# Single replacements in a minibinder against an actinomycete ribulose 1,5-bisphosphate carboxylase

The target was ribulose 1,5-bisphosphate carboxylase from Actinomycetes, possibly a single domain of it.

Target sequence: MPALIVRYEVVPEHVDDIVEAVEVAFAAANERQPEGIRWTYWQGPGDTEFGAILELADGVENPLPGIAAARGVQEAIAKAVAGEPPTPKHVTVIGSYGPGRSSAGV

Starting binder sequence: SEAERLQRALERLLARMIREFPDEDPARTEYGFYSLVGMYRYFGGDPRDPEDLYGLVALAYRNHVENRRRAAQ

The predicted pose of the binder on its target:
């Protein structure tokens, strides 16, 4: 399963902006329930590190443009990044375990 | 080809960004540009929309440069 991983640092004064933008985006994603993706966002133990993995089933287009609140995350990142600009990495998920399917899933 | 047109459009935007950040090493600006184009695409942005792409990439890079300089002071 193909996936994209990002990781970045933010300046401390913008930490709450990232958290809020992510919460709004995930509320919108849960309302929209786009098919064929798994999106996970995390905050590191020091508060200023963030990362995410976006998993796409084969042949699925990235649905985030159809979720306006996801664009809000991108805009918050643009204001907040410290250190070097982040670069997404392409990875292949070779295993995962746990509940993660919608009520209609297998 | 469309791929060649896209690459030429990106090169024009990179040239613009190098001019707008004359105090930065052009090689560092080029690295940042393509990294941030990757971020734009991560969120599903269409790189064939050059004004939307450049607006977000240049904003992110300006903030990055300012944040880096402040941390070095």
């Amino acid at each position: 399963m193909p996936a994209l991983i990002v990781r970045y640092e933010v300046v401390p004064e913008h930490v709450d902006d990232i958290v809020e933008a992510v919460e709004v985006a995930f509320a919108a994603a849960n309302e929209r329930q786009p098919e064929g993706i798994r999106w996970t966002y995390w905050q590191g133990p020091g508060d200023t590190e963030f990362g995410a993995i976006l998993e796409l089933a084969d042949g699925v287009e990235n649905p985030l443009p159809g979720i306006a609140a996801a664009r809000g995350v991108q805009e918050a990142i643009a204001k907040a990044v410290a250190g070097e600009p982040p670069t997404p990495k392409h990875v292949t998920v070779i295993g995962s375990y746990g509940p993660g399917r919608s009520s209609a899933g297998v | 080809s469309e791929a060649e047109r896209l690459q030429r459009a990106l090169e024009r935007l990179l040239a613009r960004m190098i001019r707008e950040f004359p105090d930065e090493d052009p090689a560092r600006t080029e690295y940042g540009f393509y990294s941030l184009v990757g971020m734009y695409r991560y969120f599903g942005g269409d790189p064939r929309d050059p004004e939307d792409l450049y607006g977000l990439v240049a904003l992110a890079y300006r903030n990055h440069v300012e944040n880096r300089r402040r941390a070095a002071q």

All structures were generated computationally, and the effects on binding were predicted from those interfaces rather than measured.

## Mutant 1: L56Q

As a result of L56Q, predicted affinity toward the target fell sharply. In the starting design, L56 of binder helix 3 rested against target R71, which also formed a salt bridge with binder D52. The mutant could not be placed reliably on the target. Leucine may have covered the aliphatic stem of the arginine in a way that a polar amide could not.

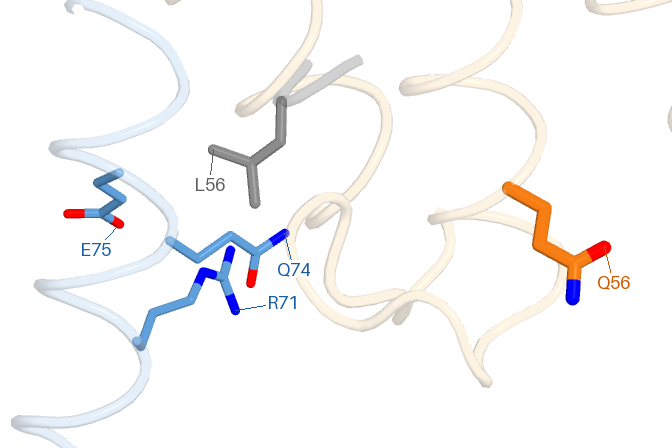
L56Q is overlaid on the parent pose, with the old side chain in gray, the new one in orange, and target R71, Q74 and E75 in blue. In every panel, a dashed line is a polar contact in that particular model; only those that persist from model to model count as bonds in the text.

## Mutant 2: F43L

Our calculations indicated that F43L disfavored complex formation. F43, in binder helix 2, lay against V73, Q74 and I77 of a target helix, and no dependable pose was obtained with leucine. Because leucine is also hydrophobic, the size or flat shape of the ring probably mattered.

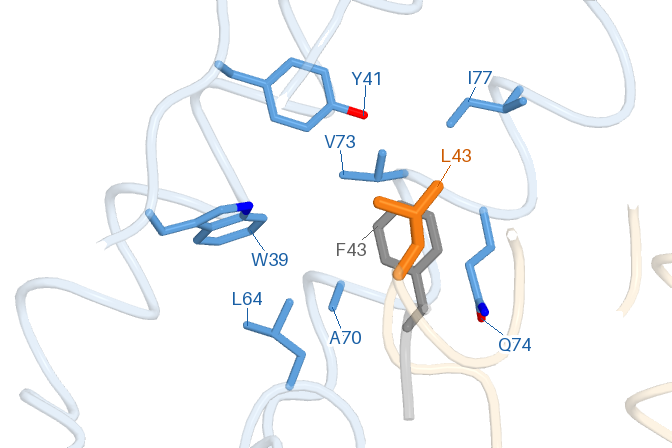
F43L is shown with target residues including Y41, V73, Q74 and I77.

## Mutant 3: M39W

With M39W in place, the binder was expected to bind less well. M39 of binder helix 2 reached a nonpolar patch formed by target V6, I77, P86 and P88. The mutant's binding mode was uncertain, but a rigid indole may have been too large for a site that accommodated flexible methionine.

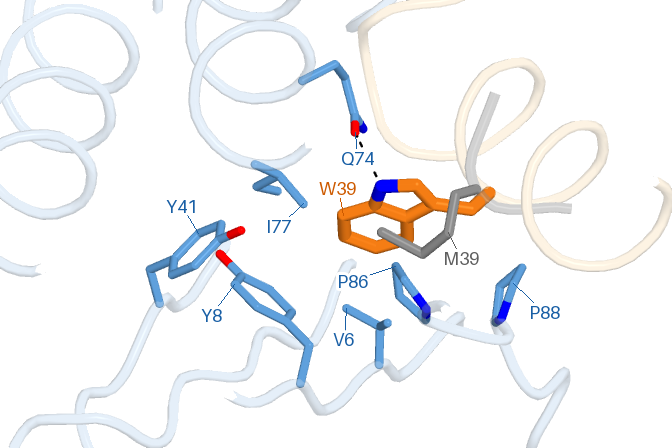
M39W is shown with target residues including V6, Y8, I77, P86 and P88.

## Mutant 4: L56R

Modeling suggested that L56R greatly loosened binding relative to the parent sequence. No reliable arrangement replaced the packing of leucine on target R71. Facing one arginine with another could have caused repulsion, although the similar outcome with neutral glutamine pointed to lost nonpolar packing as a shared cause.

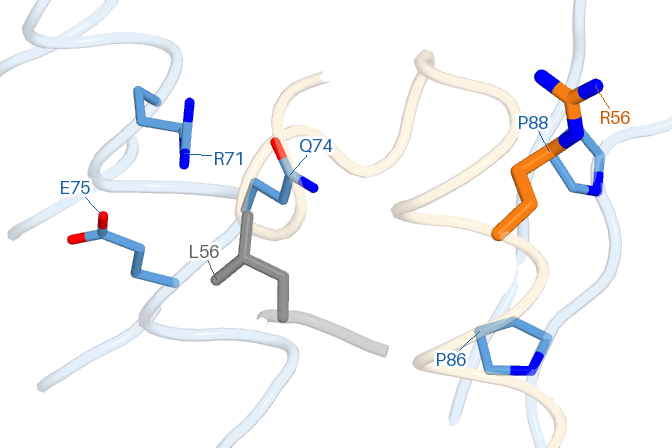
L56R is overlaid on the parent pose, with target R71, Q74, E75, P86 and P88.

## Mutant 5: F43A

The F43A replacement led to a loss of predicted affinity. It removed the ring that had contacted target V73, Q74 and I77, and the resulting complex was poorly defined. A methyl group presumably left this largely hydrophobic surface uncovered, consistent with the need for bulk inferred from F43L.

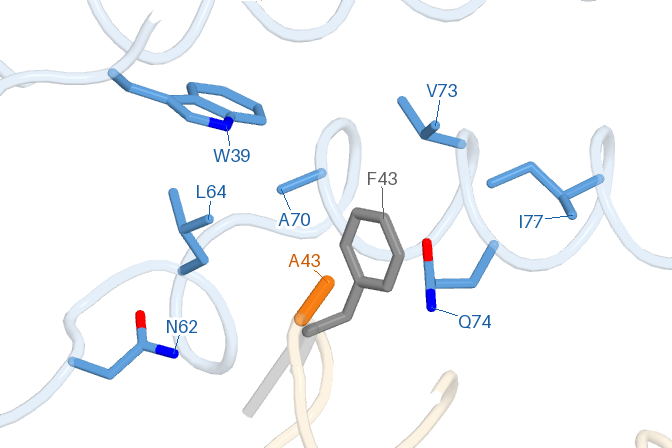
F43A is shown with target residues including W39, V73, Q74 and I77.

## Mutant 6: H64R

The calculations indicated that H64R made complex formation less favorable. H64, in binder helix 3, hydrogen-bonded to the backbone of target G83 and leaned on E84 and P85 in the same loop. Despite the nearby glutamate, arginine gave no trustworthy pose. Its long, charged side chain may have fitted poorly against the loop.

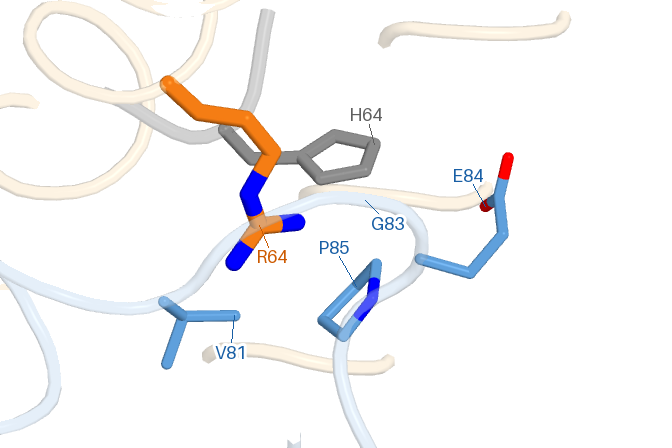
H64R is shown with target V81, G83, E84 and P85.

## Mutant 7: G32V

With G32V in place, the binder was predicted to bind about as well as before. G32 of binder helix 2 only grazed target P85, whereas valine packed against it. Meanwhile, binder N67 lost its contact with target V11, and the two changes may have offset each other. The replacement was not retained.

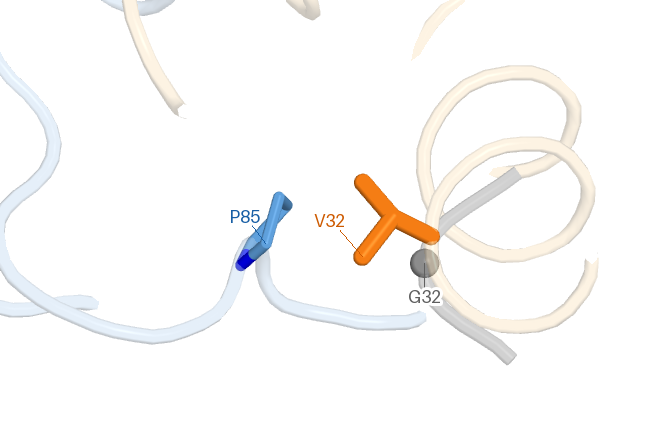
G32V is shown with target P85.

## Mutant 8: M39I

Relative to the parent sequence, M39I loosened binding in the model. Methionine had fitted among target V6, I77, P86 and P88, but the contacts of isoleucine could not be assigned with confidence. The two residues are similar in size and both nonpolar, so shorter reach or β-branching was a likely cause.

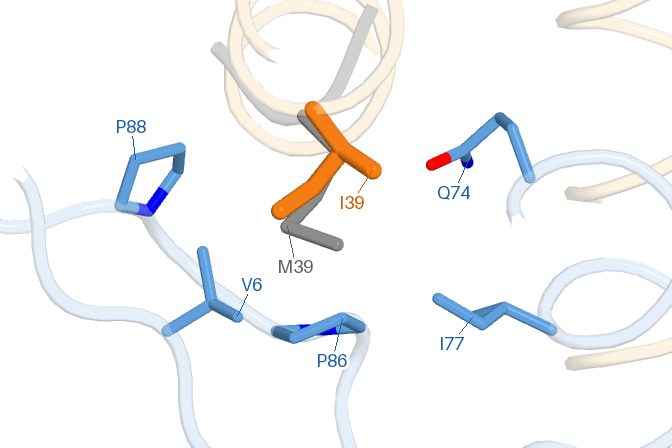
M39I is shown with target V6, Q74, I77, P86 and P88.

## Mutant 9: Y42V

As a result of Y42V, computed affinity declined. Y42 of binder helix 2 covered the target strand residues L4, V6 and L54, along with loop residue P88, and shared a backbone hydrogen bond with target N62. The mutant did not dock convincingly. Valine was probably too short to span this surface.

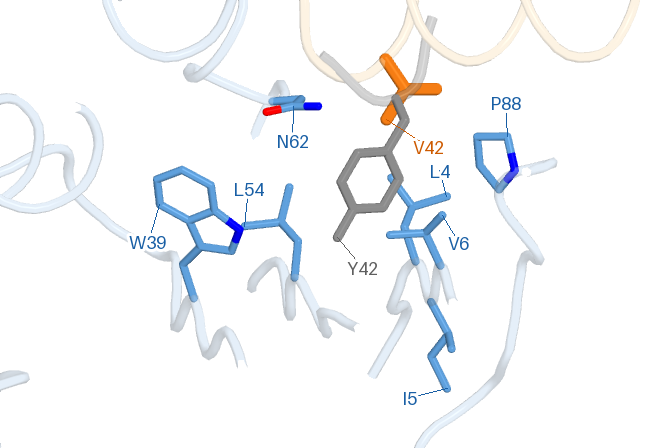
Y42V is shown with target residues including L4, V6, L54, N62 and P88.

## Mutant 10: M39R

Our calculations indicated that M39R strongly disfavored complex formation. No credible pose emerged, but keeping the original one would have placed a charge among target V6, I77, P86 and P88. The cost of burying that charge could explain why arginine fared worse than tryptophan or isoleucine.

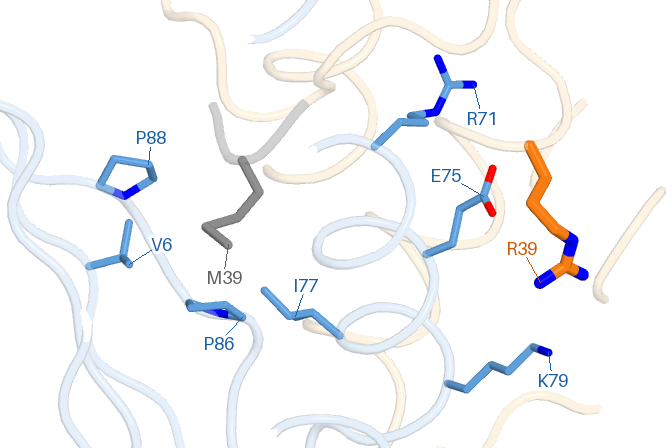
M39R is overlaid on the parent pose, with target residues including V6, I77, P86 and P88.

## Mutant 11: H64L

With H64L in place, the binder was expected to bind far better than the starting design. Leucine gave up the histidine's hydrogen bond to target G83 and its contact with E84, packing instead against target V81 and A82 while retaining P85. Elsewhere, binder Y31 gained contact with target P85, binder L36 shifted from target P85 to P86, and binder L59 reached target A78.

An aliphatic side chain appeared to suit the nonpolar face of this loop, and may have let both binder helices settle more favorably. The H64L mutant became the parent sequence.

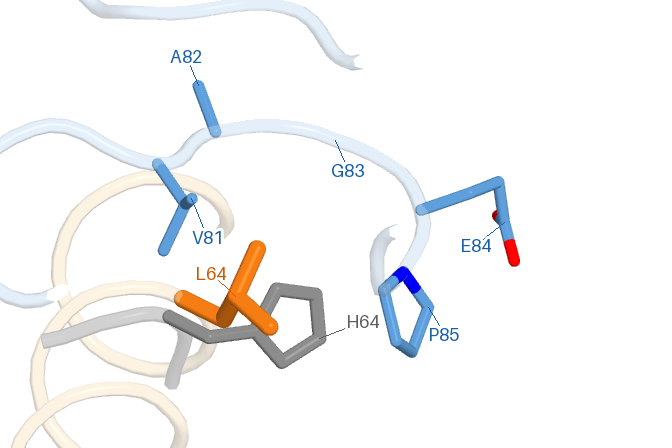
H64L is shown with target V81, A82, G83, E84 and P85.

## Mutant 12: L56Q

Modeling suggested that L56Q greatly weakened binding relative to the new parent sequence. Binder L56 now contacted target Q74 as well as R71, and glutamine again left the pose unresolved. The apparent need for nonpolar packing here therefore persisted alongside H64L.

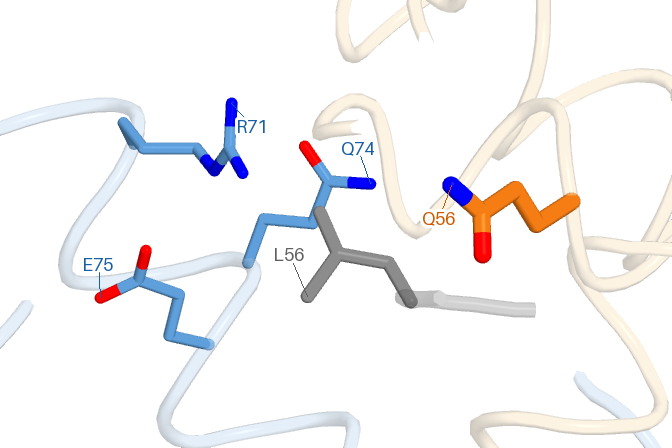
L56Q is overlaid on the parent pose, with target R71, Q74 and E75.

## Mutant 13: R41I

The R41I replacement produced a gain in predicted affinity. At this position in binder helix 2, arginine and isoleucine alike made only glancing contact with target N62, so direct contacts did not explain the result. However, binder M39 gained packing against target Y8, and binder Y42 formed a hydrogen bond to the backbone of target L4, suggesting an indirect effect through neighboring residues. R41I/H64L was carried forward.

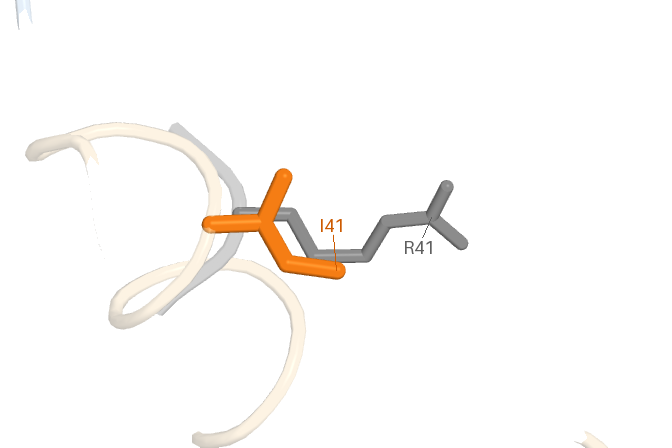
R41I is shown with no target residue near enough to be drawn.

## Mutant 14: G32L

According to the calculations, G32L strongly disfavored complex formation. Leucine turned the glycine's marginal contact with target P85 into packing, but binder S35 lost both its hydrogen bond to target T87 and its packing there. Valine had been tolerated, albeit in an earlier parent sequence, so the longer leucine may have pushed this part of the helix away from the target loop.

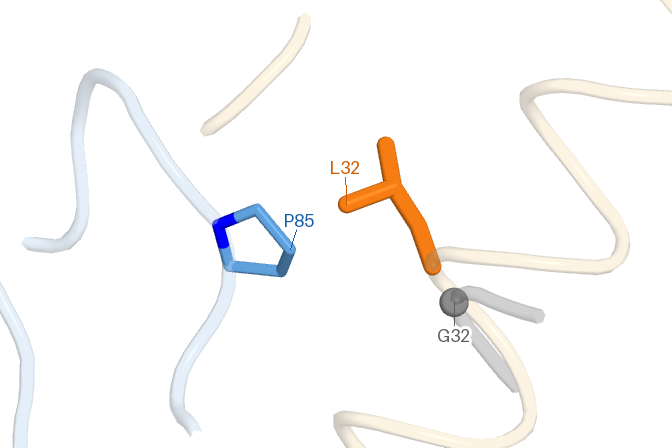
G32L is shown with target P85.

## Mutant 15: F43V

Carrying F43V, the binder was predicted to bind far worse. Valine kept the phenylalanine's contacts with target V73 and Q74 but did not reach target Y41 or I77. Binder Y42 lost its hydrogen bond to target L4, and binder N63 its packing against target K79.

A new backbone hydrogen bond between binder Y40 and target Q74 did not compensate, nor did new packing of binder Y42 and L64 against target A52 and G83, respectively. Like leucine and alanine, valine seemed unable to fill the space of the ring.

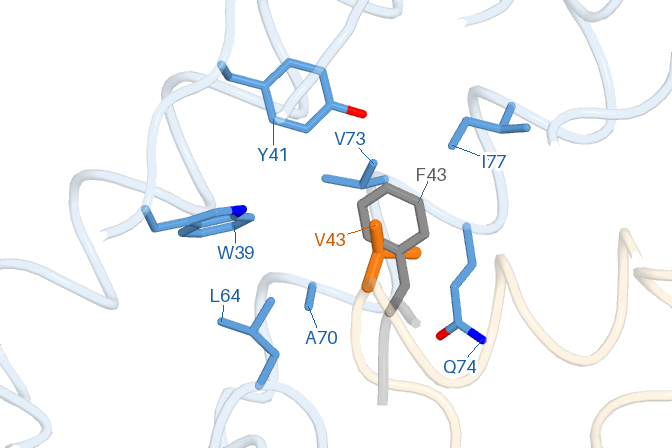
F43V is shown with target residues including Y41, V73, Q74 and I77.

## Mutant 16: N63T

The modeled complex suggested that N63T tightened binding relative to the parent sequence. N63 of binder helix 3 had hydrogen-bonded to the backbone of target A78 and contacted K79. Threonine preserved both interactions and added packing against target A80 and V81. Its hydroxyl presumably took over the polar role while its methyl group supplied nonpolar surface at the end of the target helix. R41I/N63T/H64L became the parent sequence.

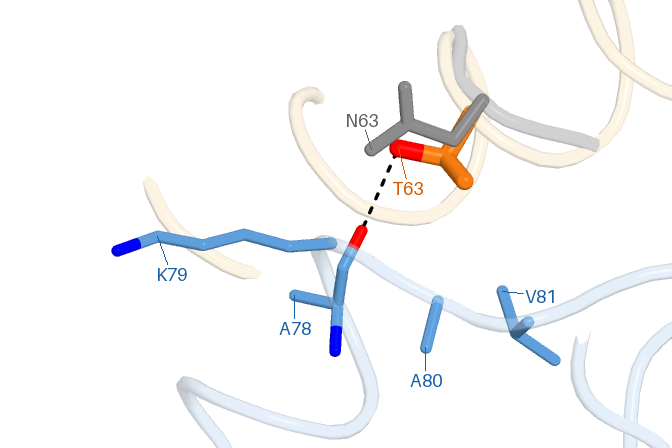
N63T is shown with target A78, K79, A80 and V81.

## Mutant 17: L64F

As a result of L64F, predicted affinity dropped steeply. Phenylalanine retained target V81 and P85 but exchanged A82 for G83 and E84. The changes that had accompanied H64L were reversed: binder Y31 left target P85, binder L36 returned from target P86 to P85, and binder L59 left target A78.

New salt bridges from binder R28 and R68 to target E84 did not make up the loss. The ring may have prevented the close seating allowed by leucine, implying that shape mattered as well as hydrophobicity.

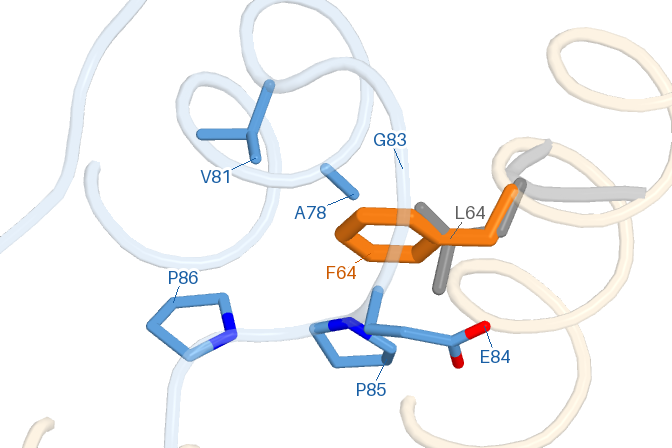
L64F is shown with the parent binder overlaid on the mutant pose, beside target A78, V81, G83, E84, P85 and P86.

## Resulting design

The best design overall was R41I/N63T/H64L. It was predicted to bind far better than the starting design, and its interface was modeled with confidence.

Final binder sequence: SEAERLQRALERLLARMIREFPDEDPARTEYGFYSLVGMYIYFGGDPRDPEDLYGLVALAYRTLVENRRRAAQ

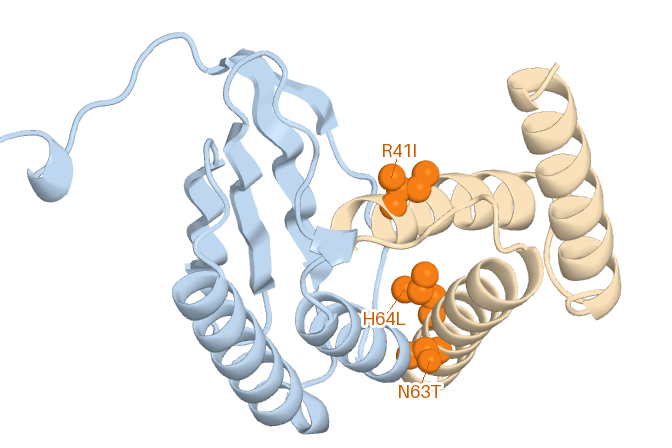
The whole final complex is shown with the target in pale blue, the binder in pale orange, and the R41I/N63T/H64L side chains as orange spheres.

## Predicted preferences of the target

On binder helix 2, the predictions favored a closely fitted hydrophobic core. This comprised flexible methionine at position 39 against target V6, Y8, I77, P86 and P88, tyrosine at 42 across the target strands, and phenylalanine at 43 against target Y41, V73, Q74 and I77. Isoleucine was preferred to arginine at binder position 41, probably for indirect reasons.

On binder helix 3, they favored leucine at 56 against target R71 and Q74, threonine at 63 for combined hydrogen bonding and packing, and leucine at 64 against target V81, A82 and P85. Polar links from binder S35, D52, N67 and R70 to target T87, R71, V81 and E13, respectively, were present in both the starting and final models but were not tested by replacement.

The predictions argued against charge, extra bulk or β-branching at binder position 39, small or aliphatic substitutes for the rings at 42 and 43, and polar or positive residues at 56. They also disfavored aromatic or long, charged side chains at 64, and a residue as large as leucine at 32, where glycine or valine was tolerated.